# Designing a minibinder against a pyridoxamine 5'-phosphate oxidase N-terminal domain-containing protein

The most distinctive residue of this site is the methionine that begins the target chain, which offers both a flexible hydrophobic side chain and a backbone open to hydrogen bonding. The target is a pyridoxamine 5'-phosphate oxidase N-terminal domain-containing protein, and the binder was an 80-residue miniprotein. All structures and outcomes here were predicted by a structural model, and although plausible, none was verified by experiment.

Target sequence: MISITGEMRDHLNSALADRMPCLLGTASGDGQPQISIKGSILVYDDETLAYWERAKRSALENVGANPKVVVFYRNPAERVNLRFQGTATIHDSGPIKDEVANRAVEREMSRDPERNGVAVLIKVDRIIELSGNVLQERD

Starting binder: HKRIITVIIEQKPDKFIVRAYENGVLVDSVSNKFKPGITESGKKAYLKEIVESIHRQLAGFRFISEEKKGNFLILIFEEK

Co-folded model of the target and the binder:
């Protein structure tokens, strides 16, 4: 069982407000990497991250073809550098989509007032710090 | 018959290993590495966080027992 700590949760859930938005790493089915800024990244539960995907572009296409993703959070003032490796799922209807839309930061949700986007959940399998030290790893 | 979840936390010199069993079958294993220089009080605080997380993740199950046996902490949960 992965355990996203309270400190990690506080950092990730305030990332956009602190002007340290998370980065999302995805890859196409044939391995072409893509990096995007995801201001709506939040801790959904103890082993799951979530974000609201407004853009139906390469990042979402990549998740559909290759669910392996990484979330990168860096806050140099707090000396925090974390990478969350996991497996993404797309939720385009139902209660999980509604919950993510309700919990995503207002600043991001205001850019999709009709909720035309989708929710993406990321089940975390590994948490890695700056030096490459693996803090938590699903075996 | 009801599902029984057993979570066994093993303390190693450098980490906790959290193993989850469903009806005696291993279904999950996660290594939780200690930060360099962690104190004994730091390890206790980290273990408390892990145990609280297990209770949150298994909130749909009824907590049965917690038992410490040497370097092992054993938690048992039962399907409601």

At the start, binder strand 3 paired with the target's C-terminal stretch, Leu135 to Asp139. Binder helix 1 lay against the target's first few residues and its acidic Asp46 and Glu47, while target Met1 touched both strand and helix. Each trial added mutations to the incumbent, the best binder so far, and was judged against it.

## The edge of strand 3

Trial 1 made Asp28Tyr in strand 3, and predicted recognition of the target was far poorer. The aspartate had hydrogen-bonded to the backbone of target Met1 and formed a salt bridge with target Arg138, despite lying near the like-charged target Glu47. The tyrosine variant could not be placed reliably. A bulky, neutral ring probably cannot replace a small carboxylate linking both ends of the target.

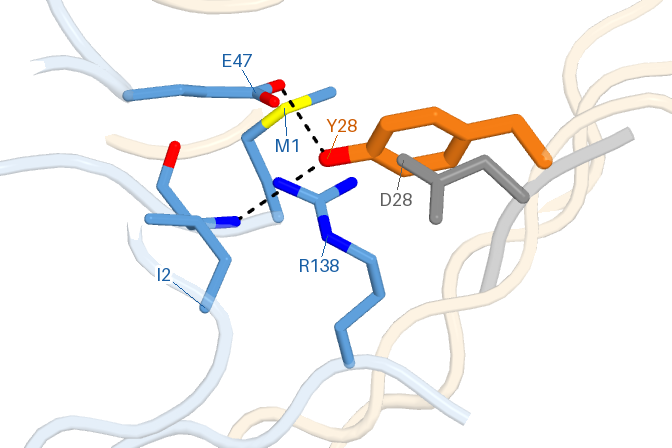
Asp28Tyr beside target Met1, Ile2, Glu47 and Arg138, with the old side chain in gray, the new one in orange and target residues in blue. These views use one predicted model apiece and draw its polar contacts as dashes; the text follows the consensus of the predictions, so the two can differ.

Trial 2 combined Ser31Leu in strand 3 with Tyr46His and Arg56Gln in helix 1. Following these mutations, the binder was expected to bind far less tightly. Ser31 had paired backbones with target Glu137, Tyr46 had grazed target Leu135 and Gln136, and Arg56 had formed a salt bridge with target Asp46. No dependable complex emerged, and the blame could not be divided.

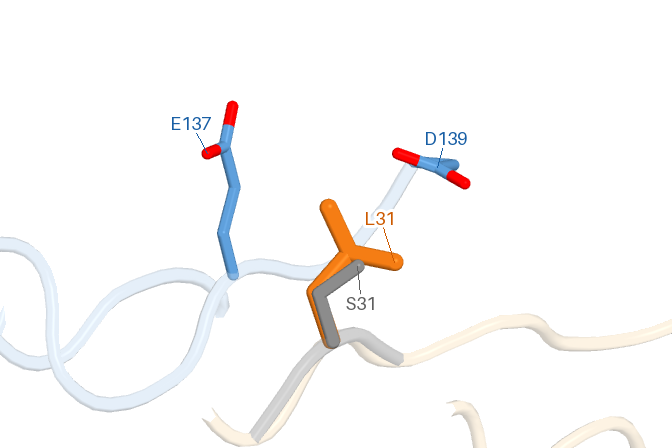
Ser31Leu with target Glu137 and Asp139.

Trial 3 introduced Lys33Tyr in strand 3, and the binder showed a predicted gain in affinity over the incumbent. Lysine had offered only a backbone hydrogen bond to target Leu135. Tyrosine kept it, rested against target Val134, Leu135 and Glu137, and hydrogen-bonded to that glutamate. A flat ring with a polar tip seemed well suited to this partly greasy, partly acidic patch. This variant became the incumbent.

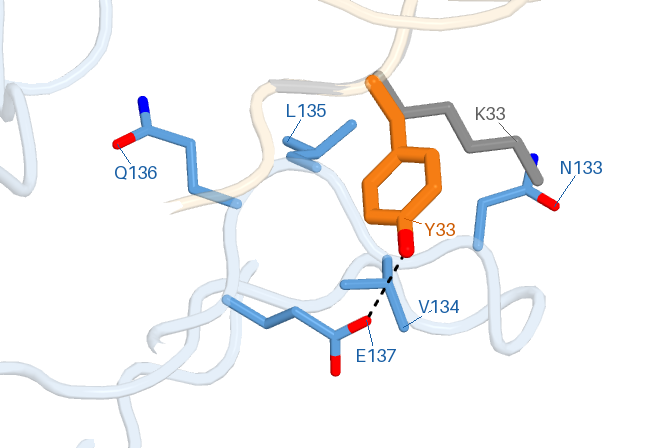
Lys33Tyr with target Asn133 through Glu137.

## Around the target's N-terminus

In trial 4, the helix 1 variant Gln57Lys had poorer predicted recognition and was dropped. Glutamine had touched target Met1 and Asp46 and hydrogen-bonded to the backbone of target Ile2. Lysine lay against target Met1 and Glu47, giving up the hydrogen bond without forming a salt bridge, which may explain the loss.

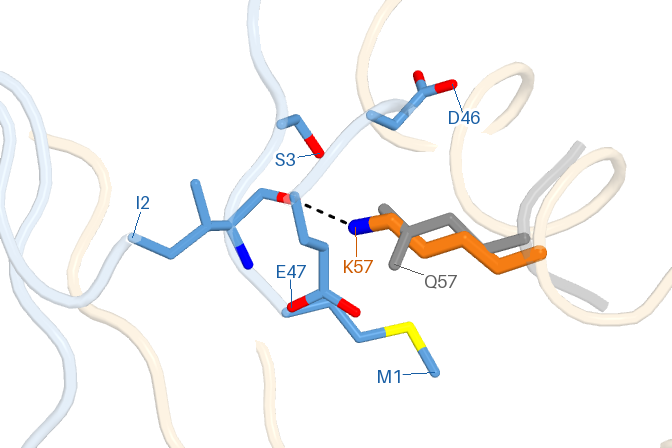
Gln57Lys with target Met1, Ile2, Ser3, Asp46 and Glu47.

Trial 5 paired Gln57Lys with Asn32His in strand 3, and this binder was expected to bind more tightly. Asparagine had touched only target Gln136, whereas histidine also reached target Ser3 and hydrogen-bonded to the Met1 backbone. Lys57 now formed a salt bridge with target Glu47, binder Lys35 gained one with target Glu129, and binder Arg56 no longer sat near target Arg9. Since Gln57Lys alone had lost ground, the histidine apparently made the difference, perhaps partly by repositioning the lysine. Both mutations were carried forward.

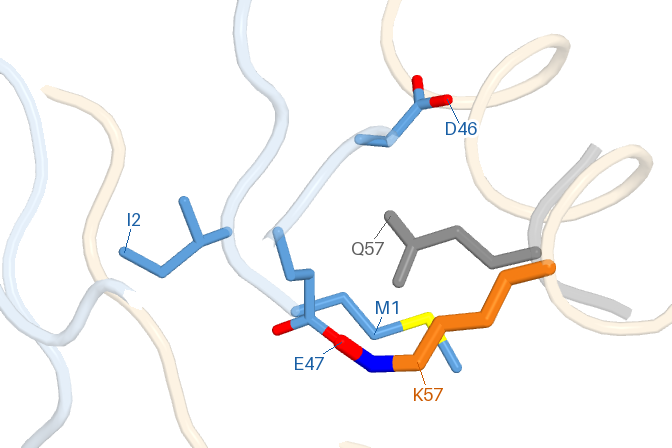
Gln57Lys with target Met1, Ile2, Asp46 and Glu47.

## The periphery of the sheet

Trial 6 made Glu66Ala in strand 4 and showed essentially no change in predicted affinity, so the incumbent stayed. Neither side chain touched the target consistently. Binder Lys35 lost its contact with target Leu135 and its salt bridge with target Glu129, suggesting that these mattered little.

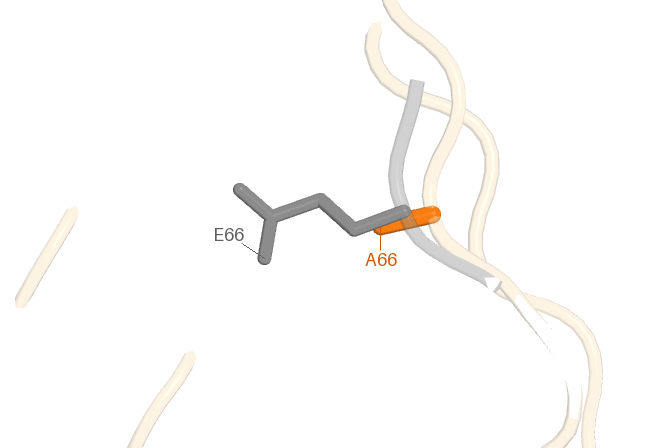
Glu66Ala, with no target residue close enough to be drawn.

Trial 7 combined Ala20Glu, Val27Ile and Phe63Leu, in strands 2, 3 and 4 respectively, and predicted recognition was better. None of these positions held a steady target contact before or after, and binder Lys57 lost its packing against target Glu47, so the contacts did not explain the gain. All three mutations joined the incumbent.

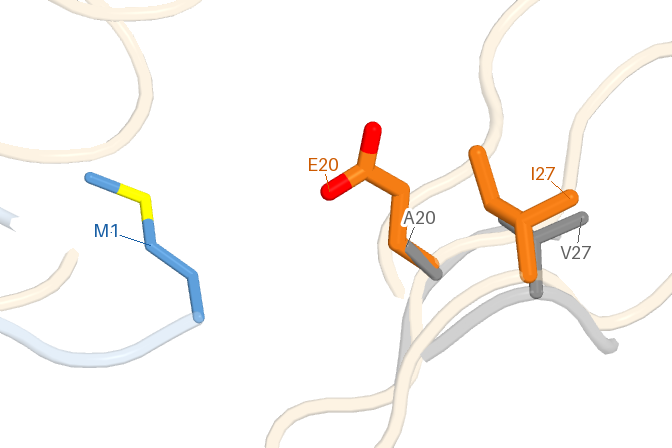
Ala20Glu and Val27Ile with target Met1.

## The faces of helix 1 and strand 3

Following Glu49Asn and Ser53Ile in helix 1, the trial 8 binder was expected to bind less tightly. Position 49 traded contact with target Thr5 for a hydrogen bond to target Ser3, and binder Tyr46 gained one to target Gln136. Ser53 had hydrogen-bonded to target Ser3 and Asp46, whereas isoleucine merely pressed against them and Met1. Covering polar groups with hydrocarbon was a plausible cost, though not an isolated one.

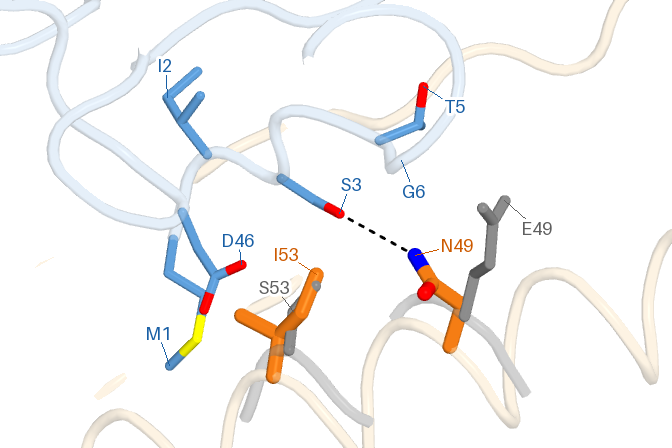
Ser53Ile and Glu49Asn with target Met1, Ile2, Ser3, Thr5, Gly6 and Asp46.

Trial 9 carried Val30Trp in strand 3, Lys35Asn in the following loop and Ser53Trp in helix 1, and showed a large loss of predicted affinity. Valine had nestled among target Met1, Ile2 and Arg138, and tryptophan extended to target Asp125, Glu137 and Asp139 as well. However, binder Asp28 lost its hydrogen bond to target Met1, position 53 lost its hydrogen bonds, and Asn35 only brushed target Leu135. The added bulk may have displaced useful polar contacts.

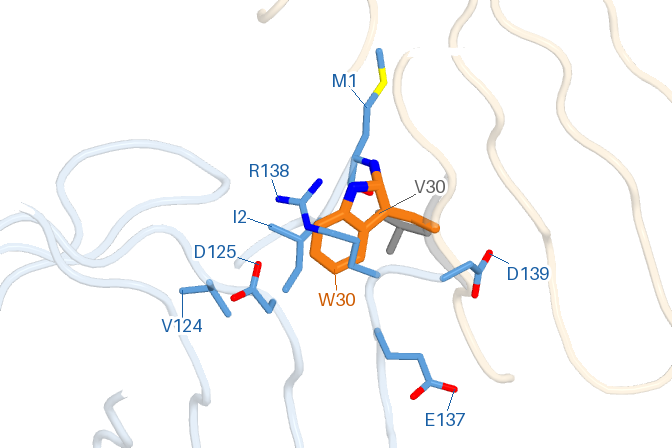
Val30Trp with target Met1, Ile2, Val124, Asp125, Glu137, Arg138 and Asp139.

In trial 10, the strand 3 variant Ser31Arg left predicted recognition intact but did not replace the incumbent. Arginine kept the backbone pairing with target Glu137 and exchanged serine's hydrogen bond to target Asp139 for salt bridges with both acids. Binder Tyr33 stopped packing against that glutamate. Exposed salt bridges compete with water and often add little, as seemed to happen here.

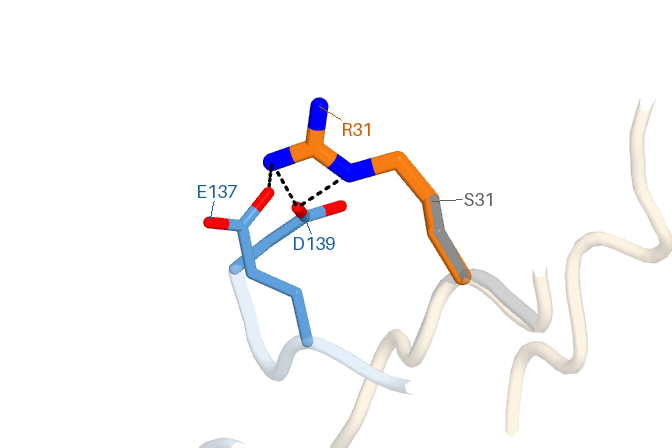
Ser31Arg with target Glu137 and Asp139.

Following Tyr33His in strand 3 and Ser53Thr in helix 1, the trial 11 binder was expected to bind about as tightly as the incumbent, which stayed. Histidine preserved the contacts with target Val134 and Leu135 and the hydrogen bond to Glu137. Threonine still hydrogen-bonded to target Ser3 but only touched Asp46. Retaining a polar ring and a small hydroxyl was apparently enough.

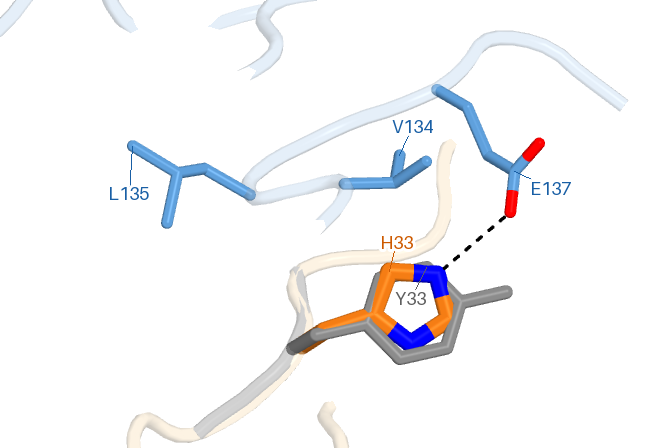
Tyr33His with target Val134, Leu135 and Glu137.

Trial 12, with Ser29Arg in strand 3 and Arg56His in helix 1, showed no real change in predicted affinity and was not kept. Position 29 stayed paired with target Asp139, its side-chain hydrogen bond becoming a salt bridge, while binder Ser31 lost its bond to that residue. His56 replaced the salt bridge to target Asp46 with a hydrogen bond and escaped the like charge of target Arg9. These exchanges seemed to balance.

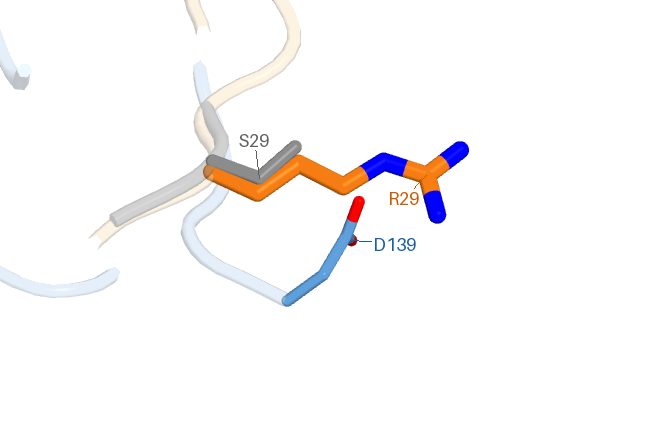
Ser29Arg with target Asp139.

Trial 13 combined Val30Met and Tyr33Gln in strand 3 with Arg56Ala in helix 1, and predicted recognition was far poorer. The mutations altered the hydrophobic contact with target Met1 and Ile2, removed the ring over target Val134, and deleted the charge facing target Asp46. The model found no trustworthy arrangement, so any of them could have been responsible.

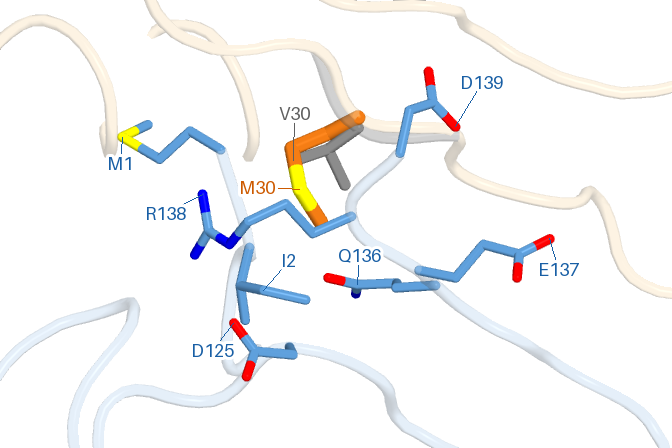
Val30Met with target Met1, Ile2, Asp125 and Gln136 through Asp139.

Following His32Asn in strand 3 and Tyr46Leu and Arg56Lys in helix 1, the trial 14 binder was expected to bind far less tightly. Asparagine retained target Gln136 but lost Met1 and Ser3. Leucine gave up tyrosine's faint contacts, while lysine reproduced arginine's interactions. Losing the histidine was the likeliest cause, in line with trials 4 and 5.

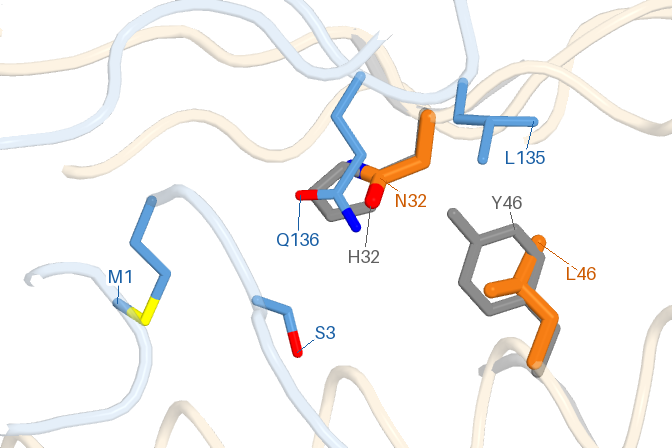
His32Asn and Tyr46Leu with target Met1, Ser3, Leu135 and Gln136.

Trial 15 carried Tyr33Gly in strand 3 with Glu49Lys and Arg56Lys in helix 1, and showed a loss of predicted affinity. Glycine kept only the backbone bond to target Leu135, and binder Ser31 lost its hydrogen bond to target Asp139. Lys49 just skimmed target Ser3 and Thr5, and Lys56 again mimicked arginine. The missing ring probably contributed, as may glycine's poor fit to strands.

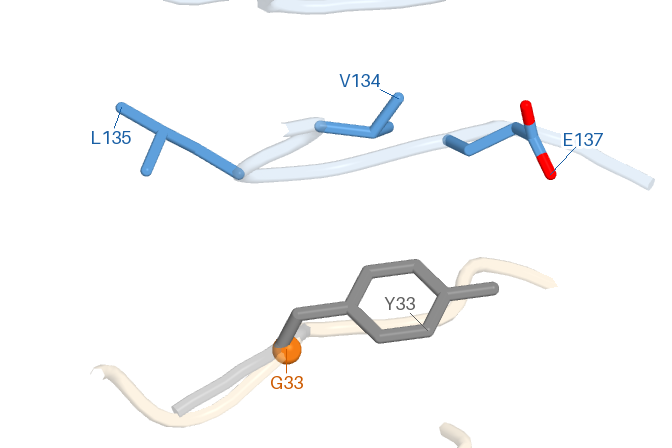
Tyr33Gly with target Val134, Leu135 and Glu137.

## Strand 2 and its neighbors

In trial 16, Val18Phe in strand 2 and Asp28Ile in strand 3 made predicted recognition far poorer. Valine had grazed target Met1, and aspartate had linked target Met1 and Arg138. Neither replacement held a steady contact, and the binder shifted, losing its Ser31 hydrogen bond to target Asp139 and its Lys57 salt bridge to target Glu47. As in trial 1, the carboxylate looked like an anchor, although phenylalanine may have contributed.

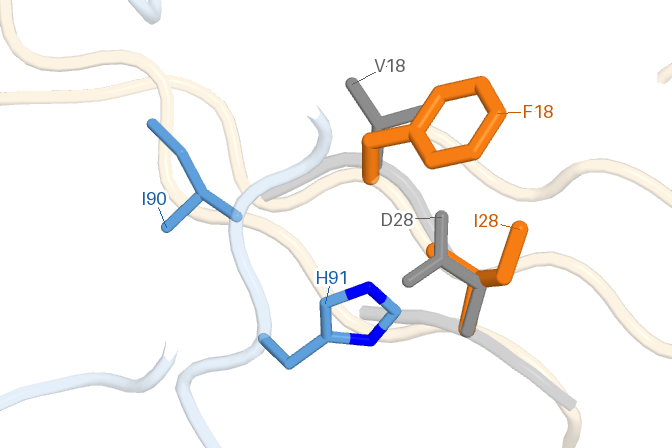
Asp28Ile and Val18Phe with target Ile90 and His91, the old binder laid onto the new pose.

Following Val18Ile in strand 2, His32Leu in strand 3 and Tyr46Ser in helix 1, the trial 17 binder was expected to bind less tightly. Isoleucine brushed target Met1 as valine had, and serine lost tyrosine's marginal contacts. Leucine kept target Gln136 but not Ser3, and its side chain cannot hydrogen-bond to target Met1. This again pointed to histidine, although both trials that removed it also replaced Tyr46.

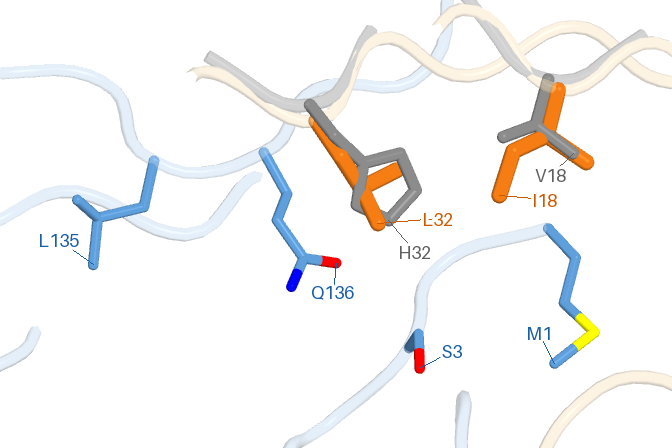
His32Leu and Val18Ile with target Met1, Ser3, Leu135 and Gln136.

Trial 18, with Ile17Met in strand 2 and Ser31Thr in strand 3, showed about the same predicted affinity and was not adopted. Position 17 lost only a glancing contact with target Asp139. Threonine, which shares serine's hydroxyl, preserved both the hydrogen bond to that aspartate and the pairing with target Glu137.

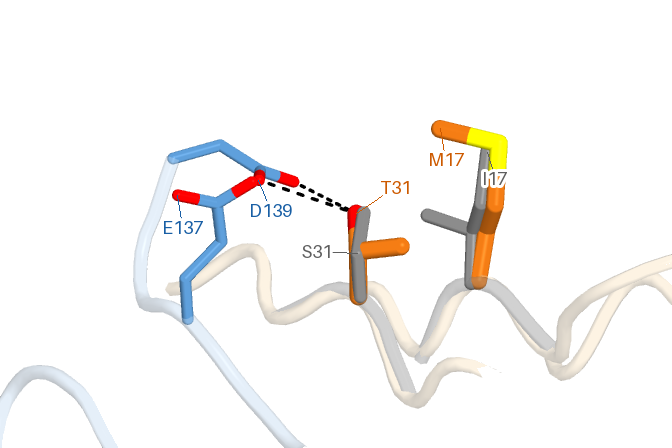
Ser31Thr and Ile17Met with target Glu137 and Asp139.

Trial 19 combined Ile17Val in strand 2, Ser31Gly in strand 3 and Ser53Ile in helix 1, and predicted recognition was far poorer. Valine no longer reached target Asp139, and glycine lost the hydrogen bond to it while keeping the backbone pairing. Isoleucine again met target Ser3 and Asp46 without hydrogen bonds, and binder Tyr33 let go of target Glu137. Weakening strand and helix together probably explained the large drop.

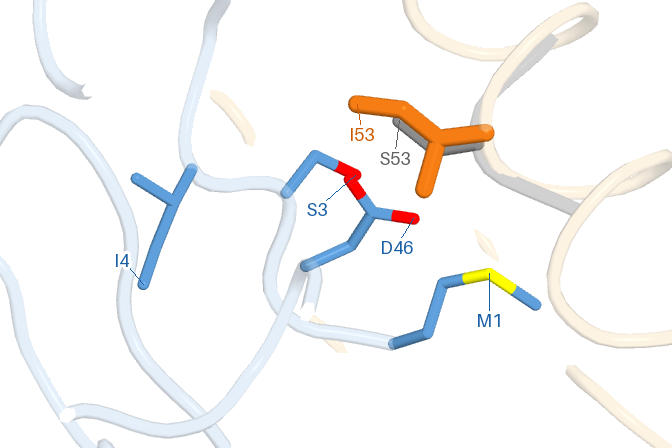
Ser53Ile with target Met1, Ser3, Ile4 and Asp46.

## The resulting interface

The best design was the incumbent from trial 7, carrying Ala20Glu, Val27Ile, Asn32His, Lys33Tyr, Gln57Lys and Phe63Leu. It was predicted to bind far better than the starting design, with a confidently modelled interface.

Final binder: HKRIITVIIEQKPDKFIVREYENGVLIDSVSHYFKPGITESGKKAYLKEIVESIHRKLAGFRLISEEKKGNFLILIFEEK

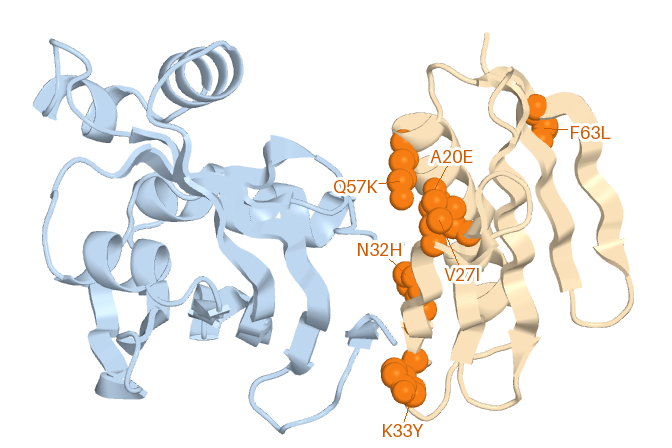
The whole final complex, with the target in pale blue, the binder in pale orange and side chains that differ from the start as orange spheres.

## What this target wants from a binder

The predictions favored a strand that paired with the target's C-terminal stretch through binder positions 29, 31 and 33 while also holding its N-terminus. That meant Asp28 between target Met1 and Arg138, a compact hydrophobe such as Val30 against target Met1 and Ile2, and His32 reaching the Met1 backbone. Position 33 did best with a hydrogen-bonding ring, tyrosine or histidine, over target Val134 to Glu137. Positions 29 and 31 accepted serine or arginine, and 31 also threonine, but the extra charge brought no predicted gain.

On the helix, the predictions favored a small hydroxyl at 53 facing target Ser3 and Asp46, and a residue at 56 able to bond with that aspartate. Lys57, facing target Glu47, fared well only alongside His32.

They disfavored replacing Asp28 with a hydrophobic or aromatic residue. Larger side chains at 30, bulky hydrophobes at 53, leucine or glycine at 31, and loss of the ring at 32 or 33 also appeared in poorer designs, though those warnings rested largely on combined mutations.